The target was the beta-lactamase from Campylobacter mucosalis.

Target sequence: MRILLVCFAIFAISFGQNLDDKFRQAVRAFNDANCTEAAKIYEELVEKGHIEAIYNYAWMREKASCVEGDYKDAISLYERAIKEGDDRIKALASYRMGLLFATGRGVEQNVTQAKEFWQTSENLGYAQASYSLGMLYYQGMDGKKDENIAREYFKKACQSGVKQACVFSEKIGK

Starting minibinder: MLSDEDLEKLKNVEQAEEAFDEILDKYGAEAVTDALVELLRDAENEEEFKVYKKLLIEIFLKDGKGDEPIKLN

Modelled complex:
């Protein structure tokens, strides 16, 4: 009994480390522009439910990077990453979904939905979402420009290290 | 890091919009954003402000800043 429980625990730890080792291999292959290898490993990891790989593969499908582009597949993968991911993954995937809805890529353009995704991402601590909300109000993407609200979002993003937001917070409203 | 030649293309507002897509493809969103931020900060007239703001907005709509795949530590 005791030996079987220890062996099961060791096997479970080794299986999780093996998927993370494959994830590191996929990231290195991608960074080295070894696209055939990267795509093969990412597709395996997605099938096995590796959440960080699901996010990265969604990004590759959105950007047509190393694989054929498919906005609808990217959206499905981002939705899975939001549902199953931790706060970091939820924040990153929500940020991407906000951009896809704002631009109507793979979905009908819907600025209300984009704002909701970016608000979710911002609430989870992703500073780039504050920049996106700043842009939403600066450009009047929901039909009404509001440079005062935009400046506040840019200032928040700037304070969190988004360098381009600092310039917008300083320059708009002049 | 942009080469001096490519940076000069961005500094010339008449050329900047025409060269932008090629420069963005060559260097990526982070490097081009950093260059445009400095150009916008140093802008001396309304035309420079308008062009550099437009290009930063285009990067935002096209690619999203800081959205690369998750990297290894």
């Amino acid at each position: 009994m005791r030996i079987l429980l220890v062996c099961f625990a060791i096997f479970a730890i080794s299986f999780g480390q093996n998927l993370d080792d494959k994830f590191r291999q996929a990231v290195r292959a991608f960074n080295d522009a070894n696209c055939t290898e990267a795509a093969k490993i990412y597709e395996e990891l997605v099938e096995k439910g590796h959440i960080e790989a699901i996010y990265n593969y969604a990004w590759m499908r959105e950007k047509a990077s190393c694989v054929e582009g498919d906005y609808k597949d990217a959206i499905s993968l981002y939705e899975r990453a939001i549902k199953e991911g931790d706060d970091r993954i939820k924040a990153l995937a929500s940020y991407r979904m906000g951009l896809l809805f704002a631009t109507g890529r793979g979905v009908e353009q819907n600025v209300t939905q984009a704002k909701e995704f970016w608000q979710t991402s911002e609430n989870l601590g992703y500073a780039q979402a504050s920049y996106s909300l700043g842009m939403l109000y600066y450009q009047g993407m929901d039909g009404k420009k509001d440079e005062n609200i935009a400046r506040e979002y840019f200032k928040k993003a700037c304070q969190s290290g988004v360098k381009q937001a600092c310039v917008f917070s300083e320059k708009i409203g002049k | 890091m942009l080469s001096d030649e490519d940076l000069e293309k961005l500094k010339n507002v008449e050329q900047a919009e025409e060269a932008f897509d090629e420069i963005l493809d060559k260097y990526g969103a982070e490097a081009v954003t950093d260059a445009l931020v400095e150009l916008l900060r140093d802008a001396e007239n309304e035309e420079e402000f308008k062009v550099y703001k437009k290009l930063l907005i285009e990067i935002f709509l096209k690619d999203g800043k800081g959205d690369e795949p998750i990297k290894l530590n």

None of these binders was made or tested, so every structure and binding effect is a prediction.

## Candidate 1

The short version for Thr33Val/Leu39Ala/Lys50Glu/Asp63Pro: likely much worse binding. The binder could not be placed reliably, leaving no new contacts to read. In the starting design, Thr33 rested against target Gln164, and Asp63 held target Lys63 through a salt bridge and a backbone hydrogen bond; Leu39 and Lys50 had no consistent partners. Proline removes a charge and restricts the backbone, but its effect could not be separated from the others.

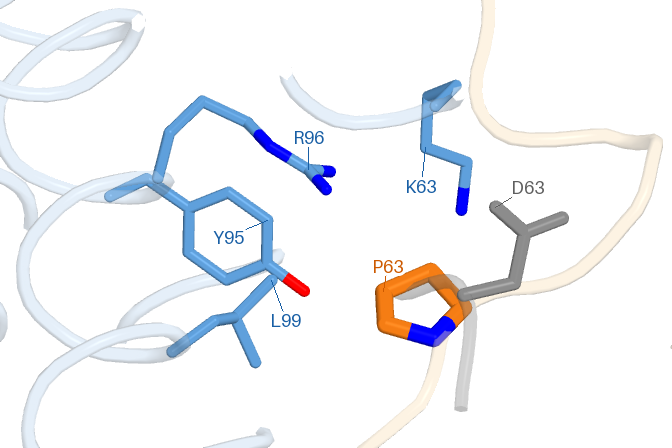
Asp63Pro near target Lys63, Tyr95, Arg96 and Leu99, with the old side chain gray, the new one orange and target residues blue. Dashes in these pictures mark polar contacts in a single prediction; the text goes by what most predictions agree on, which may be fewer bonds.

## Candidate 2

When Val37Ala/Ile57Leu/Glu68Arg/Ile70Met was introduced into the current lead, still the starting design, predicted binding fell sharply. Again no dependable placement emerged. Val37 had touched target Gln164 and Val167, Ile57 had met Met135 and Gln139, and Glu68 had only grazed Trp59. In the binder's tail, Ile70 had nestled among target Phe23, Glu52, Tyr55 and Leu92. Reshaping several hydrophobic contacts together may have been too disruptive.

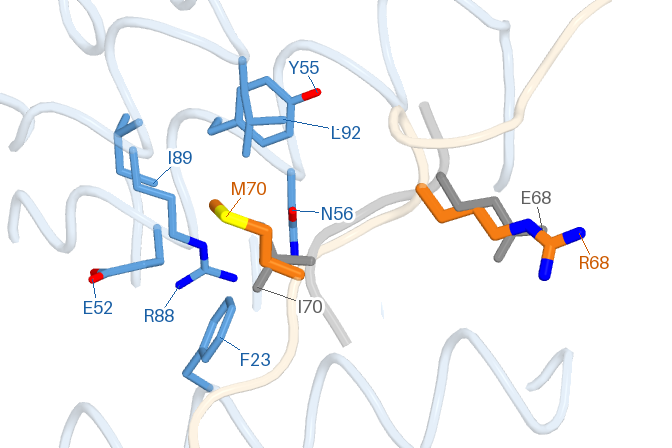
Ile70Met and Glu68Arg with target Phe23, Glu52, Tyr55, Asn56, Arg88, Ile89 and Leu92.

## Candidate 3

The model said Lys71Phe weakened the interface with the target. Lys71 had only brushed target Val27, whereas the phenyl ring lay against Val27, Phe30 and Asn56. However, the neighboring binder residue Leu72 lost its hold on target Arg24 and Val27. In this setting, the ring's gains may not have paid for that disturbance.

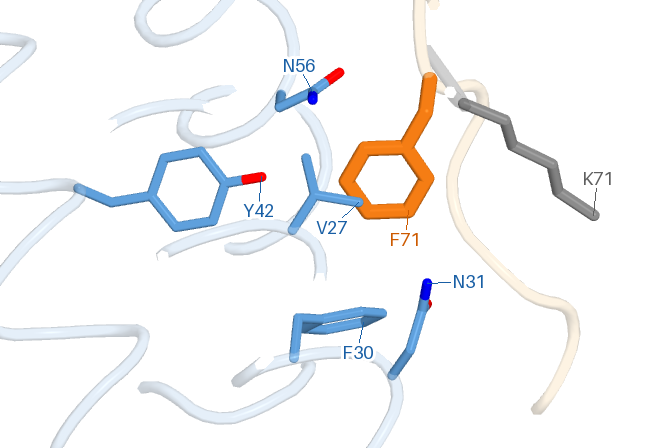
Lys71Phe with target Val27, Phe30, Asn31, Tyr42 and Asn56.

## Candidate 4

The short version for Val37Ala/Lys53Ala/Asp67Arg/Lys71Phe: likely much better binding. This time Phe71 settled among target Phe23, Glu52, Tyr55, Arg88, Ile89 and Leu92, roughly where Ile70 had sat, on a largely nonpolar patch suited to a ring. Position 67 exchanged a salt bridge to target Arg96 for contact with Phe30 and Trp59 and a hydrogen bond to Asn31.

In the binder's helices, Ala37 kept target Gln164 but released Val167, and Ala53 kept Phe168 but gave up the hydrogen bond to Tyr138. Since Lys71Phe alone had scored poorly, the gain apparently depended on one or more of its companions. All four were carried forward.

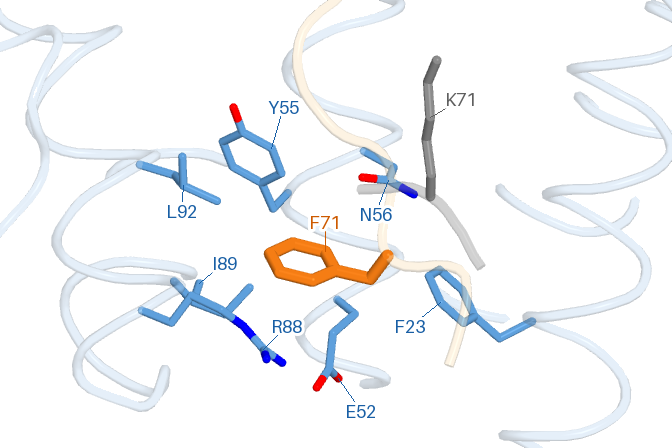
Lys71Phe with target Phe23, Glu52, Tyr55, Asn56, Arg88, Ile89 and Leu92.

## Candidate 5

When Leu56Lys/Ile57Leu/Phe71Trp/Leu72Phe entered the current lead, predicted binding dropped steeply, and the binder's position became uncertain. Leu56 had leaned on target Phe168, and Ile57 on Met135, Tyr138 and Gln139. A charge at position 56 may have spoiled that hydrophobic face, while larger residues at 71 and 72 may have crowded the tail. Neither explanation was isolated.

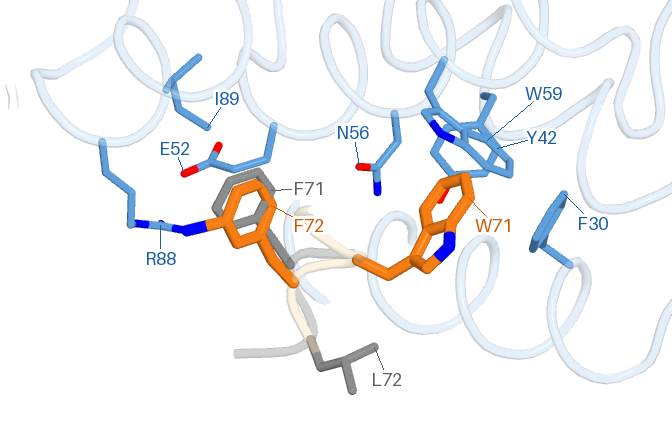
Phe71Trp and Leu72Phe with target Phe30, Tyr42, Glu52, Asn56, Trp59, Arg88 and Ile89.

## Candidate 6

The model said Phe49Trp/Phe60Ile/Lys62Met/Lys65Val greatly weakened the interface. Phe60, in the binder's fourth helix, had reached target Trp118, Tyr131, Ser132 and Met135; isoleucine retained only Tyr131 and Met135. Val65 lost the lysine's faint contacts. Trp49 added target Tyr138 and Phe168, and Met62 gained a backbone hydrogen bond to target Lys63, evidently without compensating. A short, branched residue at 60 may have underfilled its site, though it was not tested alone.

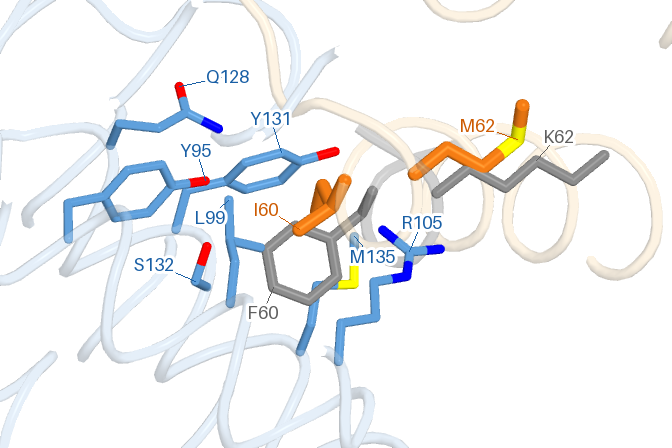
Phe60Ile and Lys62Met with target Tyr95, Leu99, Arg105, Gln128, Tyr131, Ser132 and Met135.

## Candidate 7

The short version for Lys65Asp: likely better binding. In the loop after the fourth helix, Lys65 had only skimmed target Tyr95 and Gln128. Aspartate formed hydrogen bonds involving backbone atoms with Tyr95 and Gln164, and lay against Gln128 and Tyr131. A short hydrogen-bond acceptor plausibly suited these polar groups better than a long, flexible cation.

The binding pose also shifted. Phe71 moved to target Phe30, Tyr42, Asn56, Trp59 and Met60, and Ile70 gained a backbone hydrogen bond to Tyr55, so the benefit may not have been purely local. This became the current lead.

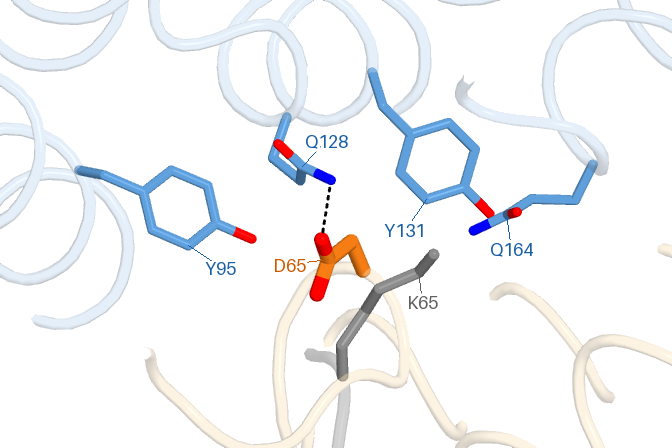
Lys65Asp with target Tyr95, Gln128, Tyr131 and Gln164, the old binder laid onto the new pose.

## Candidate 8

When Thr33Ser/Arg41Asn/Leu61Ile/Phe71Trp was introduced, predicted binding declined. Ser33 no longer reached target Gln164, and Asn41 lost the arginine's salt bridge to Glu170. Ile61 preserved the backbone hydrogen bond to target Arg105. Trp71 left the Phe30 and Trp59 site for the patch around Phe23 and Tyr55, perhaps because the larger ring fitted poorly. Any of these losses could have contributed.

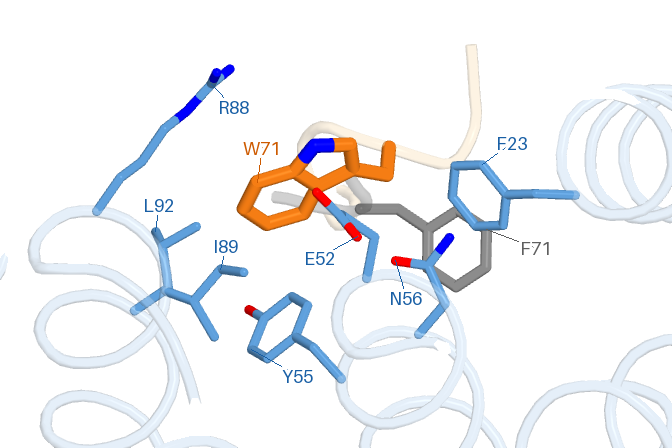
Phe71Trp with target Phe23, Glu52, Tyr55, Asn56, Arg88, Ile89 and Leu92, the old binder laid onto the new pose.

## Candidate 9

The model said Leu61Phe/Lys62Phe/Asp65Arg/Pro69Leu severely weakened the interface. Phe61 picked up target Thr103 and Met141, Leu69 added Phe30 and Asn56, and Phe62 stayed peripheral. Arg65, however, lost the aspartate's links to target Gln164 and Tyr131, the pose shifted, and Phe71 left Phe30. Restoring a long cation at 65 may have undone the previous gain, despite the added hydrophobic contact.

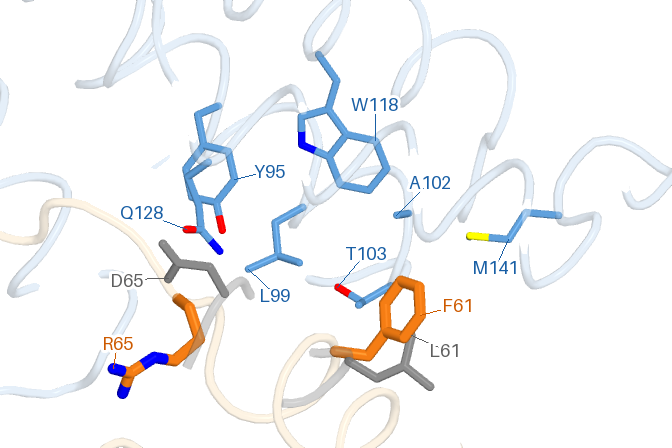
Leu61Phe and Asp65Arg with target Tyr95, Leu99, Ala102, Thr103, Trp118, Gln128 and Met141.

## Candidate 10

The short version for Ile70Ser: likely little change in binding. Serine surrendered the isoleucine's contacts with target Leu92 and Tyr126 but kept the backbone hydrogen bond to Tyr55. In this pose, the hydrophobic side chain appeared dispensable. The current lead was unchanged.

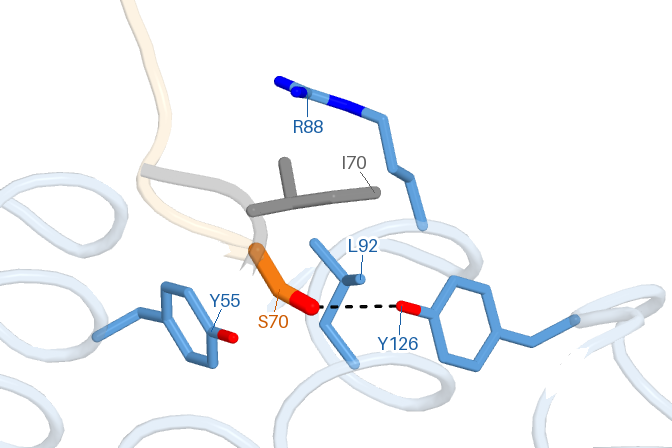
Ile70Ser with target Tyr55, Arg88, Leu92 and Tyr126.

## Candidate 11

When Ile57Glu was introduced, predicted binding held steady. Glutamate still met target Met135 and Gln139, and traded Tyr138 for Met141. Its methylene groups may have supplied enough nonpolar surface while the charge stayed exposed. The substitution was not kept.

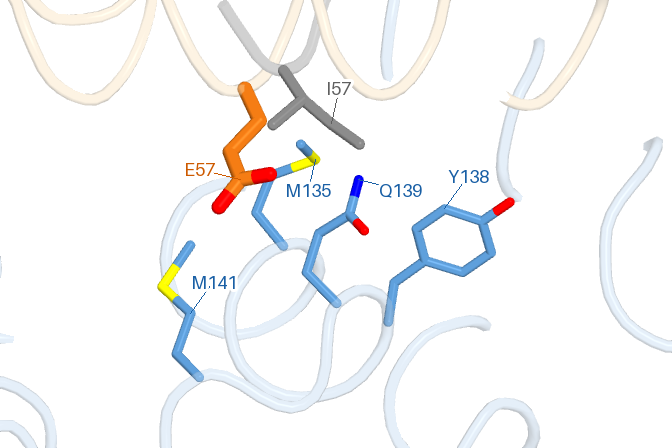
Ile57Glu with target Met135, Tyr138, Gln139 and Met141.

## Candidate 12

The model said Leu40Trp/Ala53Lys/Leu61Gln/Leu72Pro weakened the interface substantially. Leu72 had lain against target Glu52, Tyr55 and Ile89, with a backbone hydrogen bond to Asn56. Proline, which has no backbone NH, lost all of these and moved to Phe23 and Val27. Trp40 added target Lys171, Lys53 exchanged Phe168 for a hydrogen bond to Tyr138, and Gln61 kept the bond to Arg105. The dislodged tail was a plausible, unproven cause.

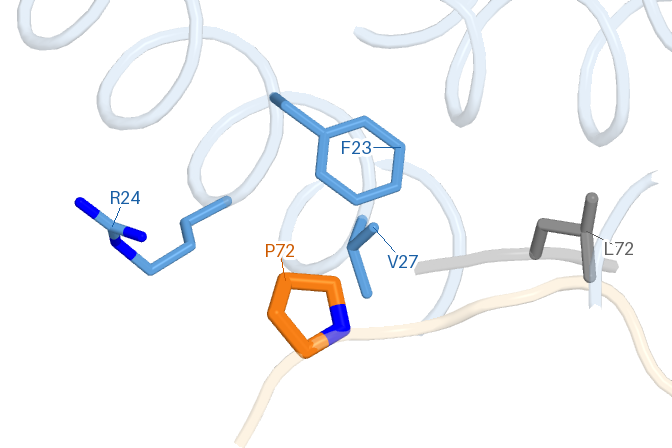
Leu72Pro with target Phe23, Arg24 and Val27, the old binder laid onto the new pose.

## Candidate 13

The short version for Asn73Met: likely no real change in binding. The terminal asparagine had hovered near target Phe23 and Val27. Methionine made firmer contact with Val27, while binder Ile70 lost Tyr55, Leu92 and Tyr126. The effects may have cancelled or simply been small, and the substitution was dropped.

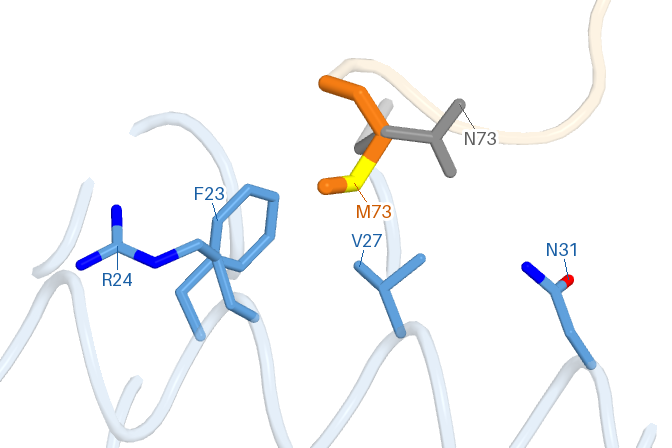
Asn73Met with target Phe23, Arg24, Val27 and Asn31.

## Candidate 14

When Ile57Tyr/Ile70Ala/Phe71Tyr/Leu72Phe was introduced, predicted binding stayed about level. Tyr57 swapped target Tyr138 for Met141, and Ala70 moved to Trp59. Tyr71 kept Phe30 and formed a backbone hydrogen bond to Asn56, while Phe72 touched only Asn56. The tail's sparser contacts did not explain the neutral result. The current lead stayed in place.

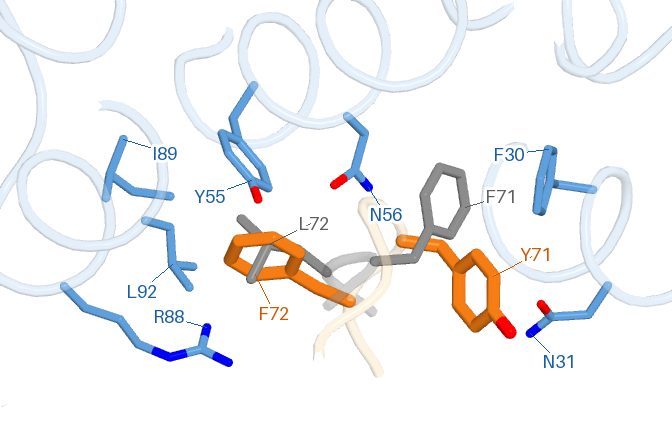
Leu72Phe and Phe71Tyr with target Phe30, Asn31, Tyr55, Asn56, Arg88, Ile89 and Leu92.

## Candidate 15

The model said Phe60Met/Asp63Gly/Ile70Ser/Asn73Gln strengthened the interface. Binder Met60 kept target Ser132 and Met135 and exchanged Trp118 for Tyr131; its long, unbranched chain may have adapted well to the site. Gly63 forfeited the salt bridge to target Lys63, but binder Lys62 gained a backbone hydrogen bond to that residue, possibly helped by glycine's flexibility.

Ser70 kept its bond to target Tyr55 and touched Trp59, and the longer Gln73 reached Asn31 with a hydrogen bond. Only Ile70Ser had been tried alone, with a neutral result, so no single substitution could be credited. All four were carried forward.

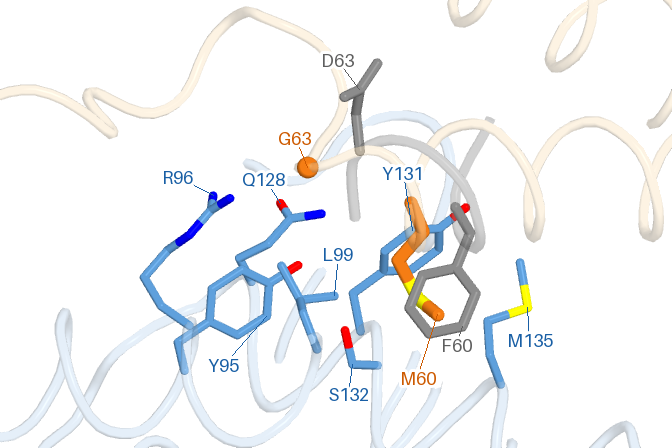
Phe60Met and Asp63Gly with target Tyr95, Arg96, Leu99, Gln128, Tyr131, Ser132 and Met135.

## Candidate 16

The short version for Leu40Phe/Leu61Arg/Phe71Arg/Gln73Asp: likely far worse binding. Arg71 abandoned the aromatic site formed by target Phe30, Tyr42 and Trp59, only grazing Val27 and Asn31. Asp73 lost the hydrogen bond to Asn31, Arg61 lost contact with Thr103, and the pose shifted. Phe40 merely matched the leucine's contacts. Losing the ring at 71 seemed the likeliest cause, though it was not isolated.

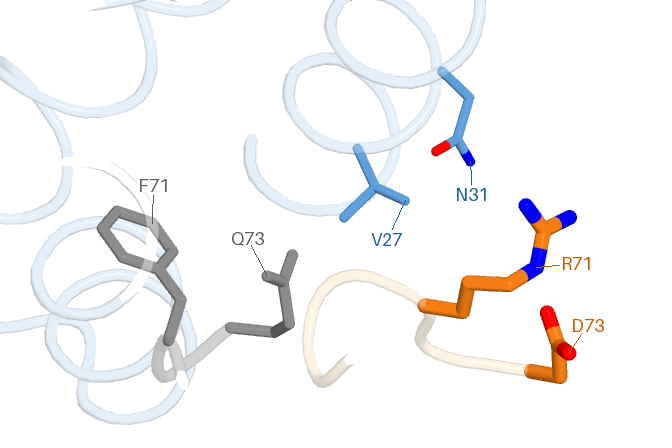
Phe71Arg and Gln73Asp with target Val27 and Asn31, the old binder laid onto the new pose.

## What the predictions favored

Candidate 15 was the best overall, with a confidently modelled interface and much better predicted binding than the start. It combined the substitutions from candidates 4, 7 and 15.

Final sequence: MLSDEDLEKLKNVEQAEEAFDEILDKYGAEAVTDALAELLRDAENEEEFKVYAKLLIEIMLKGGDGREPSFLQ

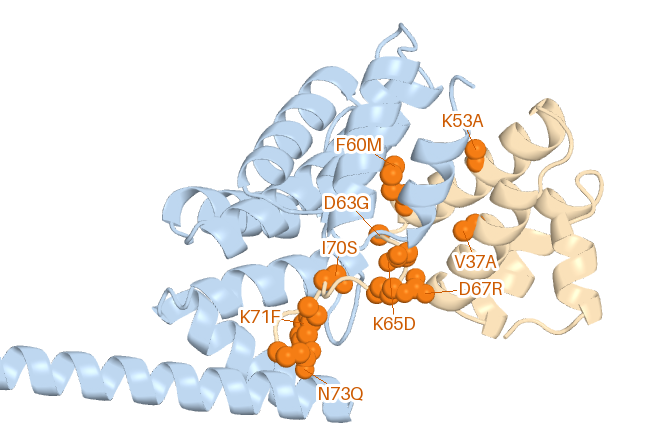
The final complex, with the target pale blue, the binder pale orange and side chains that differ from the start as orange spheres.

The predictions favored a largely hydrophobic helical face. Binder Leu40, Phe49, Ala53 and Leu56 gathered around target Phe168, with Thr33 and Ala37 against Gln164. Phenylalanine or methionine at binder position 60 met target Ser132 and Met135, and Leu61 lay against Thr103.

In the binder's loop and tail, they favored aspartate at 65, the only substitution that improved predicted binding alone. Phe71 occupied the aromatic site at target Phe30, Tyr42 and Trp59, although its benefit depended on context, and Leu72 lay beside Tyr55 with a backbone hydrogen bond to Asn56. Binder positions 57, 70 and 73 tolerated both polar and nonpolar residues.

The predictions argued against a cation at binder positions 56, 65 or 71, isoleucine at 60, tryptophan at 71 and proline at 63 or 72. Most of these warnings came from combined substitutions and remained tentative. Extra hydrophobic contact was not enough on its own, especially when it came with a displaced tail.